# Varying an antibody Fv against ThiS

The starting design is an antibody Fv modelled against the thiamine biosynthesis protein ThiS from Eubacteriales.

Target sequence: MIKVNGEIINGYEGKTLNEFLCNEGYEITRIAVELNGAIARKKDYQSIILKENDTLEVVTFVGGG

Starting design: VH: EVQLVQSGAEVKKPGSSVKVSCKASGYSFLLAAIHWVRQAPGQGLEWIGEIVVFDDDTKYNQKFKDRATLTVDKSTSTAYMELSSLRSEDTAVYYCARFYDDGKKKALDVWGQGTLVTVSS VL: DIQMTQSPSSVSASVGDRVTITCKASQSIGDDLAWYQQKPGKSPKLLIYKGGNLESGVPSRFSDSGSGTDFTLTISSLQPEDFATYFCQQAYELPFTFGGGTKVEIK

This is the structural model for those sequences.
């Protein structure tokens, strides 16, 4: 299991960060991600492999009106 | 402890510019946006703009689009708001605030102490 | 732009009173509403964020109700430290817009 914004999520160990973000419906152009205390760069989303006990903070930004 | 500490009060003449700083500490500066809001004496709150620290993307209230410039210095965790062509109606307290949205919390959750800018002839 | 209409502009109340402040959005904002408290000479302080959730350290006498366009902040039993000005704010879209404020003062 991984922890995302303080909540436990199952089923993503061995998946890429990009797969998680897309499957959970995040708008990639409007987010920032911190993995285990370090900022994940957007260019790395498709290469980062999620592991058991990973902690993610995913924040979004409001689009223009 | 999350803190935003702003630069001190300024007295300016009409037609000049002001640059207000906002130093962040206690959180991952790249993980949030910095918003700027002002409050004229005895008045409500007026949103000036946003800078997304991660990619320097800016959005401005149309009212300020031609006069306001938001920047960040990531190496010092400091945001700046510059307002040009100052007028007497720009006299206000200027606040920086952190916008945080993790899907549950969605708010300007930490505010700087404010910077009084007085524009007088 | 989404206009936020807040009422009343002021209320005189005594310690222990129930105080209700309303905020109306000019279009639906879902539950993307926040409430702030501001004391004289101080910056705004977050009380309530999206979905009527209390910020850490905010007493349970503060509550929010509503969604869409009509929102209400309630202080169930006013305390001396609650005399302040309160603002609603929509966090649905930019530009962020605030209500005009409600000053809660001692009767």
């Amino acid at each position: 299991m991984i922890k995302v914004n303080g909540e436990i999520i199952n089923g993503y160990e061995g998946k890429t960060l990009n797969e998680f973000l897309c499957n959970e419906g995040y708008e990639i152009t409007r987010i920032a991600v911190e993995l285990n205390g370090a900022i994940a760069r957007k260019k790395d989303y498709q290469s980062i492999i999620l592991k058991e006990n990973d902690t993610l903070e995913v924040v979004t930004f409001v689009g223009g009106g | 402890e999350v803190q935003l500490v702003q630069s001190g009060a300024e007295v300016k003449k009409p037609g000049s510019s002001v640059k207000v700083s906002c130093k962040a500490s206690g959180y991952s500066f790249l993980l949030a946006a910095i918003h700027w809001v002002r409050q004229a004496p005895g008045q409500g709150l007026e949103w000036i703009g946003e800078i997304v620290v991660f990619d320097d993307d800016t959005k401005y209230n149309q009212k300020f689009k031609d006069r306001a410039t938001l920047t960040v210095d990531k190496s010092t965790s400091t945001a700046y708001m510059e307002l040009s062509s100052l007028r007497s109606e720009d006299t206000a307290v200027y606040y920086c605030a952190r916008f945080y949205d993790d899907g549950k919390k969605k708010a300007l959750d930490v505010w700087g102490q404010g910077t009084l800018v007085t524009v007088s002839s | 732009d989404i206009q936020m209409t807040q009422s009343p502009s002021s209320v005189s109340a005594s310690v222990g009173d129930r105080v209700t402040i309303t905020c109306k959005a000019s279009q639906s904002i879902g539950d993307d509403l926040a409430w702030y408290q501001q004391k004289p000479g101080k910056s705004p302080k977050l009380l309530i964020y999206k979905g009527g959730n209390l910020e850490s350290g905010v007493p349970s006498r503060f509550s929010d109700s509503g969604s869409g366009t009509d929102f209400t902040l309630t202080i169930s039993s006013l305390q001396p430290e609650d005399f302040a000005t309160y603002f609603c704010q929509q966090a649905y879209e930019l530009p962020f817009t605030f209500g005009g404020g409600t000053k809660v003062e001692i009767k």

HC and LC mark the binder's heavy and light chains, each numbered sequentially. All structures and binding effects are computed rather than measured, and may be mistaken.

HC L31 lies across target A32, E34, I39, E57 and V59. HC A33 and V52 meet target F61, while HC F99, LC L94 and LC F96 surround target V62. In CDR-H3, HC D101 pairs its backbone with a target strand at T60.

## 1. HC D101->E + LC A91->V

HC D101 rests against target T60, hydrogen bonding through both backbone and side chain, while LC A91 grazes target V62. This mutant is predicted to underperform its parent, the starting design, which stays.

No reliable pose emerges, so contacts cannot explain the loss or assign it to either substitution.

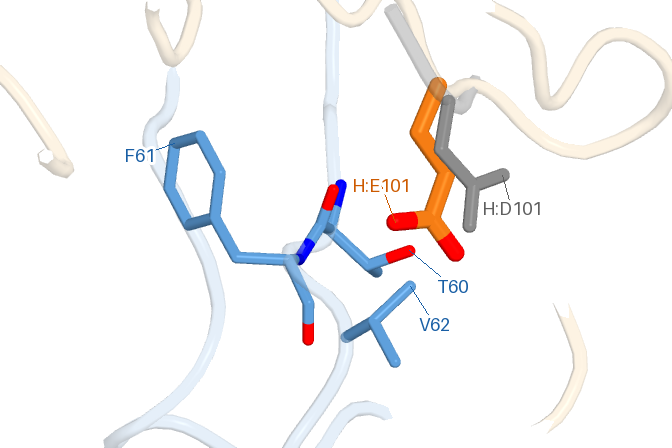
HC D101->E is overlaid on the parent's pose, with the old side chain gray, the new one orange and target T60, F61 and V62 blue. In every panel, a dashed line is a polar contact in that particular model; the text follows the consensus of the predictions, so the two can differ.

## 2. HC F54->V

HC F54, in CDR-H2, leans on K42 in a target helix. The verdict is greatly improved predicted binding, and this mutant becomes the parent.

Valine only brushes target I31, A32, I39 and K42, but HC D55 gains a salt bridge to that lysine. HC L31 also reaches target V33, and HC F99 reaches target F61. Removing the bulky ring probably lets neighbouring residues settle closer.

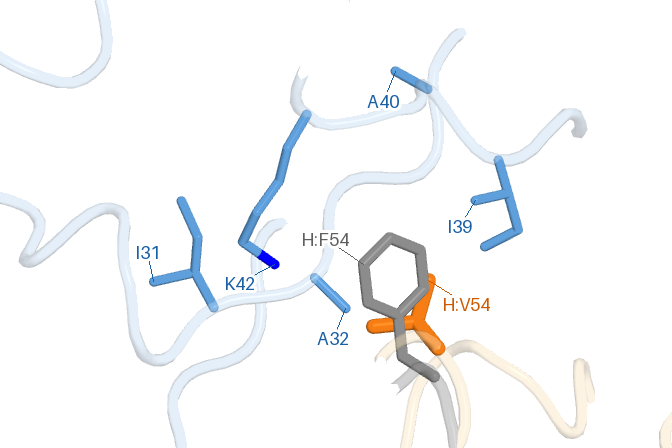
HC F54->V appears beside target I31, A32, I39 and K42.

## 3. LC F96->L

LC F96, in CDR-L3, touches target V62. After the substitution, the binder is expected to bind about as before, and the parent stays.

Leucine keeps that contact, although HC F99 loses target F61. An aromatic ring seems unnecessary at LC 96.

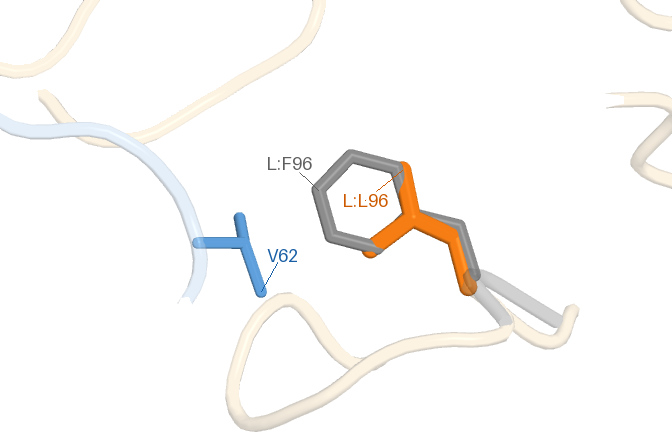
LC F96->L is shown with target V62.

## 4. HC V52->S

HC V52, in CDR-H2, sits against target F61. The serine form is predicted to perform far worse than the parent and is dropped.

The mutant cannot be placed with confidence. Small, polar serine probably makes a poor partner for the target's phenyl ring.

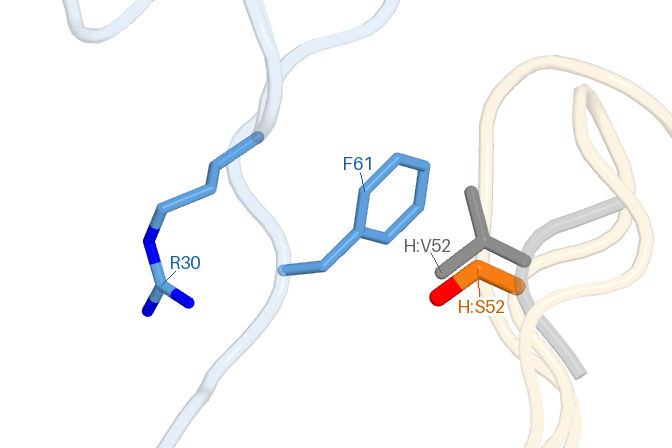
HC V52->S appears near target R30 and F61.

## 5. HC L31->M + HC D102->P

HC L31, in CDR-H1, covers target A32, V33, E34, I39 and V59, while HC D102 makes a backbone hydrogen bond to target N5. The binder carrying both substitutions is predicted to far outperform the parent and replaces it.

Methionine covers the same patch plus target E57, proline keeps the backbone bond, and HC K59 settles against target R30. Methionine's flexibility may suit this broad surface, or proline may steady CDR-H3; the pairing cannot separate these effects.

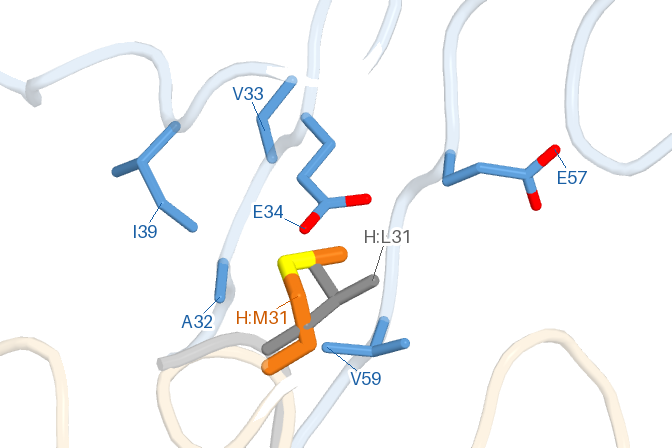
HC L31->M lies by target A32, V33, E34, I39, E57 and V59.

## 6. HC D101->N + LC L94->R

HC D101 hydrogen bonds to target T60, and LC L94 contacts target V62. The prediction is poorer binding, so neither substitution is kept.

Asparagine preserves the bonds to T60. Arginine bonds to the target backbone at V62, G63 and G64 but approaches target R30, which HC K59 no longer touches. Repulsion between the arginines may contribute.

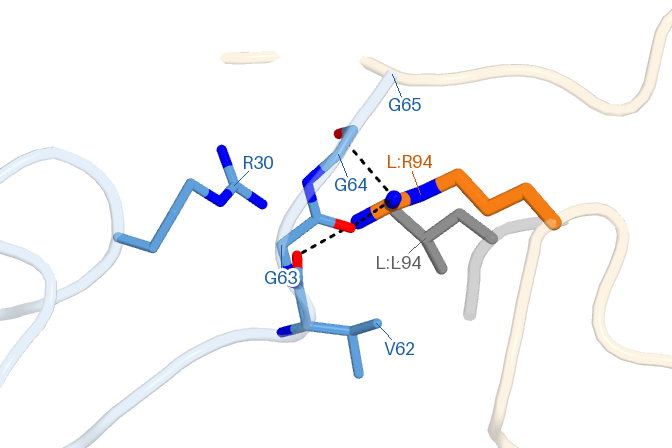
LC L94->R is shown with target R30 and V62 through G65.

## 7. HC M31->W + HC D101->I

HC M31 spans the patch around target A32 and V59, and HC D101 holds target T60. After these substitutions, the binder is expected to bind much more loosely, and the parent stays.

There is no dependable pose to interpret. Tryptophan may crowd the patch, or branched isoleucine may disturb the backbone pairing.

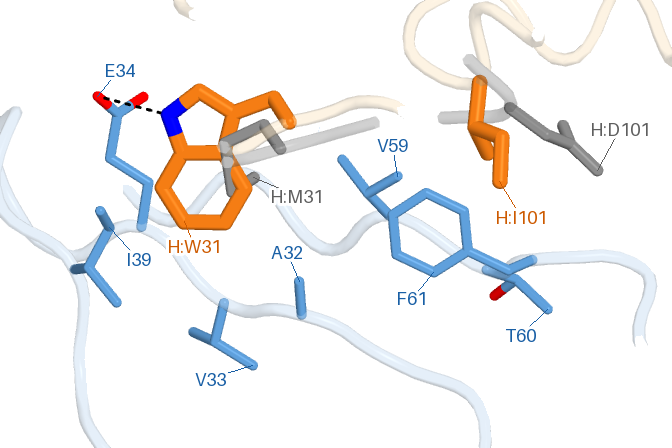
HC M31->W + HC D101->I appears with target A32, E34, I39, V59 and T60.

## 8. HC V52->F

HC V52 supplies a compact nonpolar contact with target F61. The phenylalanine form performs far worse than the parent in the predictions and is dropped.

The ring touches target R30, I31 and F61, while HC K59 loses its packing against R30. Since serine also fares badly, this position probably needs a particular size as well as nonpolar character.

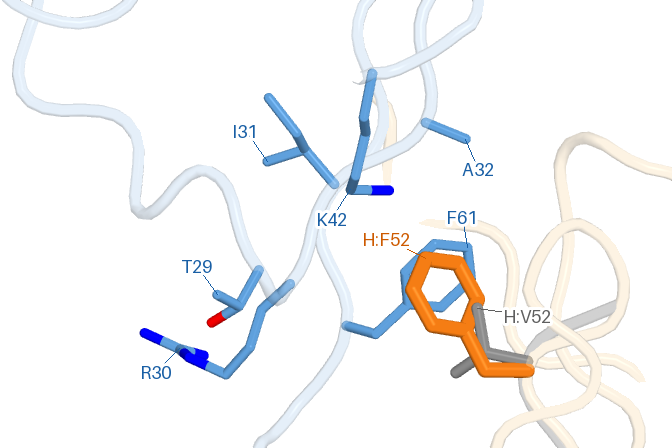
HC V52->F sits among target R30, I31 and F61.

## 9. HC V52->I + HC F99->H

Both residues touch target F61, and HC F99 also meets target V62. This mutant is predicted to fall far short of the parent, which stays.

Isoleucine adds contact with target R30, histidine keeps F61 but loses V62, and HC D101 loses its side-chain bond to target T60. Crowding at HC 52 or greater polarity at HC 99 could be responsible.

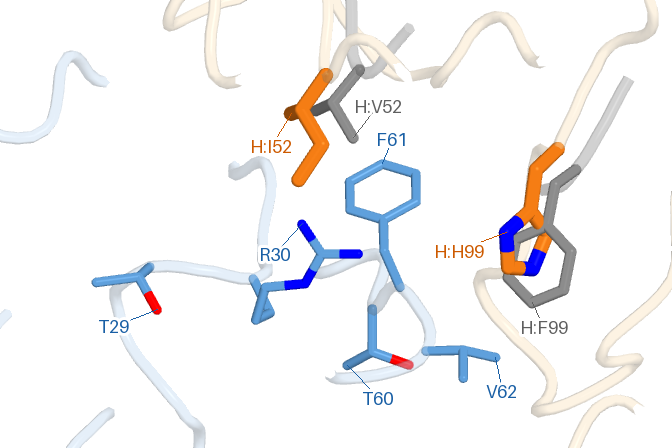
HC V52->I + HC F99->H is shown with target R30, T60, F61 and V62.

## 10. HC M31->L + HC P102->N

HC M31 covers the target's A32 patch, and the HC P102 backbone bonds to target N5. The computed result is poorer binding, and the pair is discarded.

Leucine touches the same residues as methionine, asparagine adds a hydrogen bond to target E57, and HC K104 gains a salt bridge with target E7. These contacts do not explain the decline.

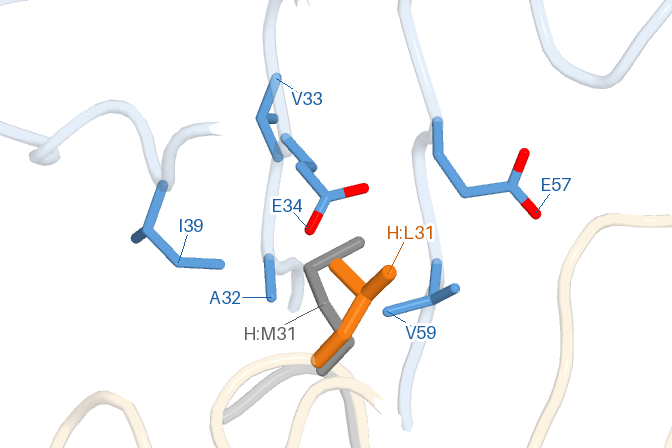
HC M31->L lies beside target A32, E34, I39 and V59.

## 11. HC M31->V + HC D57->N

HC M31 reaches across the target strands, while HC D57, in CDR-H2, forms a salt bridge with target R30. With both replaced, the binder is expected to bind far more loosely, so the parent stays.

Valine retains only target E34, and asparagine reduces the salt bridge to a hydrogen bond. Valine looks too short for the patch, though either substitution could contribute.

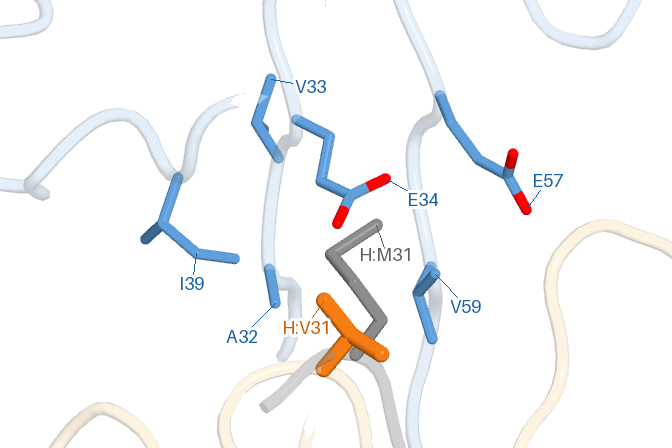
HC M31->V appears with target A32, E34, I39 and V59.

## 12. HC D57->A

Here HC D57, the partner of target R30, changes alone. The alanine form is predicted to perform on a par with the parent and is not adopted.

Alanine makes no lasting target contact, while HC V54 settles onto target A32. The salt bridge appears dispensable, which points to HC M31->V as the likelier cause of mutant 11's loss.

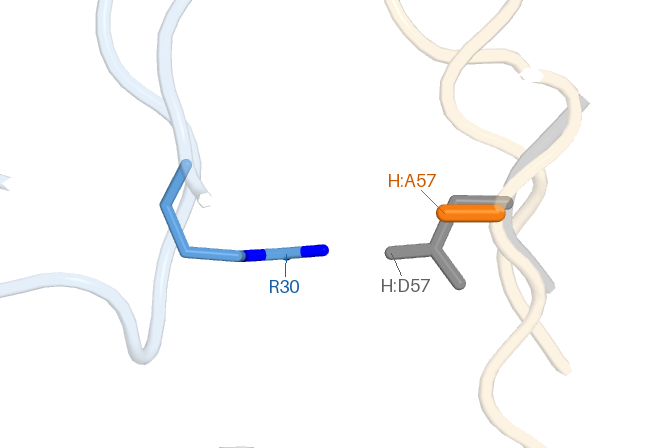
HC D57->A is shown beside target R30.

## 13. HC E50->D + HC P102->D

HC E50, in CDR-H2, forms a salt bridge with target R30, and HC P102 bonds through its backbone to target N5. The binder carrying this pair is predicted to outperform the parent and takes its place.

Both interactions survive. Target R30 gains contact with HC V52 and a backbone hydrogen bond from HC D57, and HC V54 meets target A32, although HC D101 loses its side-chain bond to target T60. The shorter acid at HC 50 may draw R30 inward, but neither substitution is tested alone.

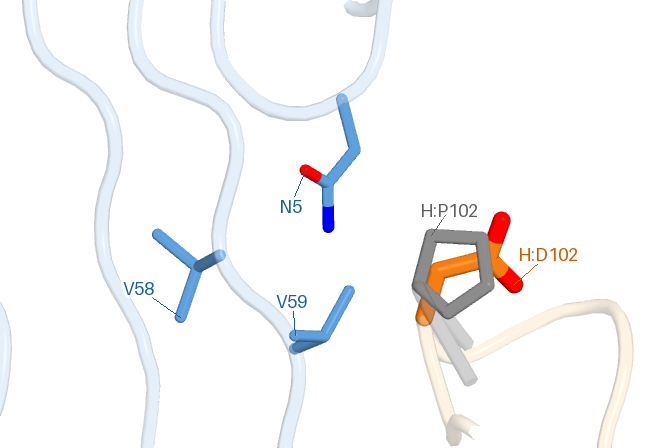
HC P102->D appears near target N5, V58 and V59.

## 14. HC D57->W + LC E93->M

HC D57 holds target R30 by charge and through its backbone, while LC E93 skims target V62. The prediction is weaker binding, and the parent stays.

Tryptophan only grazes V62, and methionine reaches target G65. HC D50, V52 and K59 all lose their interactions with R30. Because alanine is tolerated at HC 57 in the previous parent, disruptive bulk seems a likelier cause than the missing charge there.

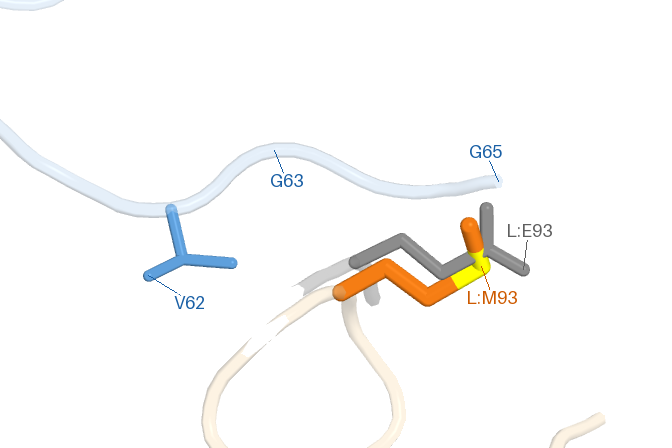
LC E93->M is shown with target V62, G63 and G65.

## 15. LC L94->Q

LC L94, in CDR-L3, rests on target V62 and G63. After this substitution, the binder is expected to bind more loosely, so leucine stays.

Glutamine keeps those contacts and adds hydrogen bonds to the target backbone, while HC V54 loses target A32. As with arginine here, the new bonds may not repay the cost of taking a polar group out of water.

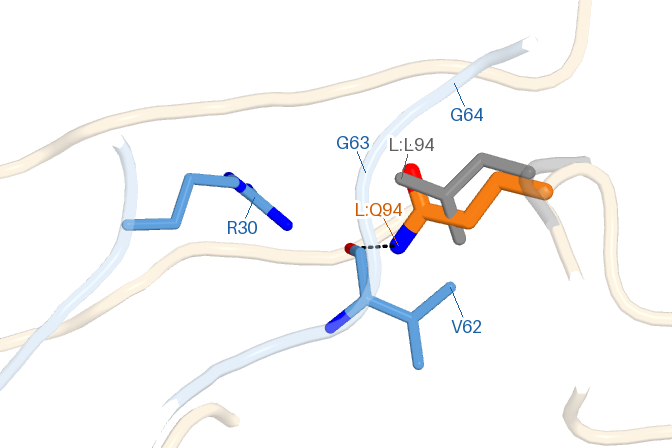
LC L94->Q lies near target R30, V62, G63 and G64.

## 16. HC F99->W + LC A91->Y

HC F99 contacts target F61 and V62, and LC A91 lightly touches the latter. This form is predicted to perform far worse than the parent and is dropped.

Both larger residues keep the same partners, so the contacts offer no explanation. Crowding where the antibody chains meet is one possibility.

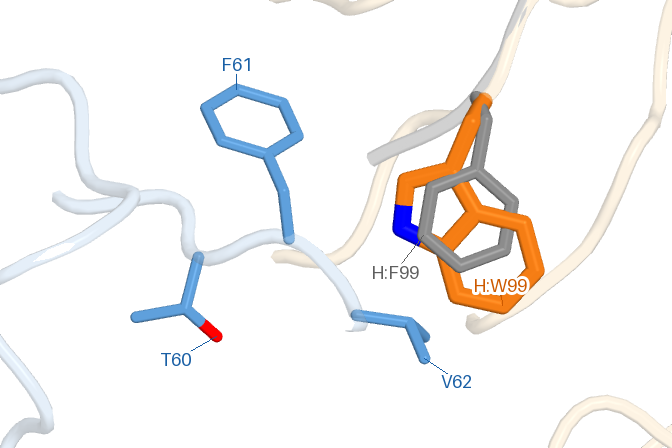
HC F99->W appears beside target T60, F61 and V62.

## What ThiS wants from a binder

The best design is mutant 13, which carries HC L31->M + HC E50->D + HC F54->V, with HC 102 back at its original aspartate. Its interface is confidently modelled, and it is predicted to bind far better than the start.

Final design: VH: EVQLVQSGAEVKKPGSSVKVSCKASGYSFLMAAIHWVRQAPGQGLEWIGDIVVVDDDTKYNQKFKDRATLTVDKSTSTAYMELSSLRSEDTAVYYCARFYDDGKKKALDVWGQGTLVTVSS VL: DIQMTQSPSSVSASVGDRVTITCKASQSIGDDLAWYQQKPGKSPKLLIYKGGNLESGVPSRFSDSGSGTDFTLTISSLQPEDFATYFCQQAYELPFTFGGGTKVEIK

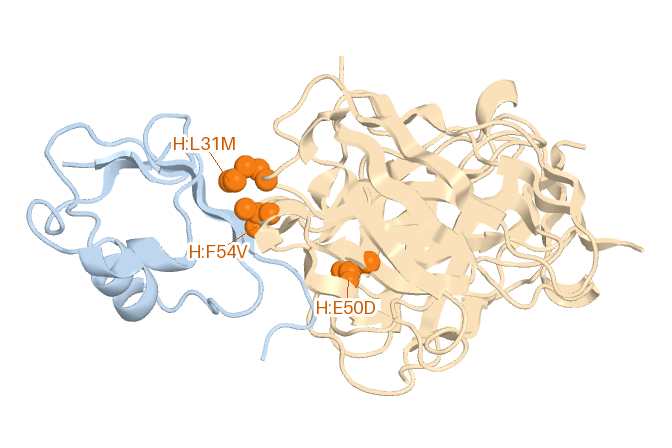
The final complex shows the target in pale blue and the binder in pale orange, with side chains that differ from the start as orange spheres.

The predictions favor closely fitted nonpolar side chains around target F61 and V62: valine at HC 52, phenylalanine at HC 99, leucine at LC 94, and phenylalanine or leucine at LC 96. They prefer compact valine to phenylalanine at HC 54. Flexible methionine appears to suit HC 31, though that evidence comes from paired substitutions.

Around this core, the favored design sets HC D50 against target R30 and HC D55 against target K42, while the acid at HC 57 seems optional. HC D101 and D102 hold target T60 and N5 through backbone hydrogen bonds.

The predictions disfavor serine or phenylalanine at HC 52, polar residues at LC 94 and, less certainly, valine at HC 31 or tryptophan at HC 31, 57 or 99. On this surface, they appear to reward fit more than added contacts.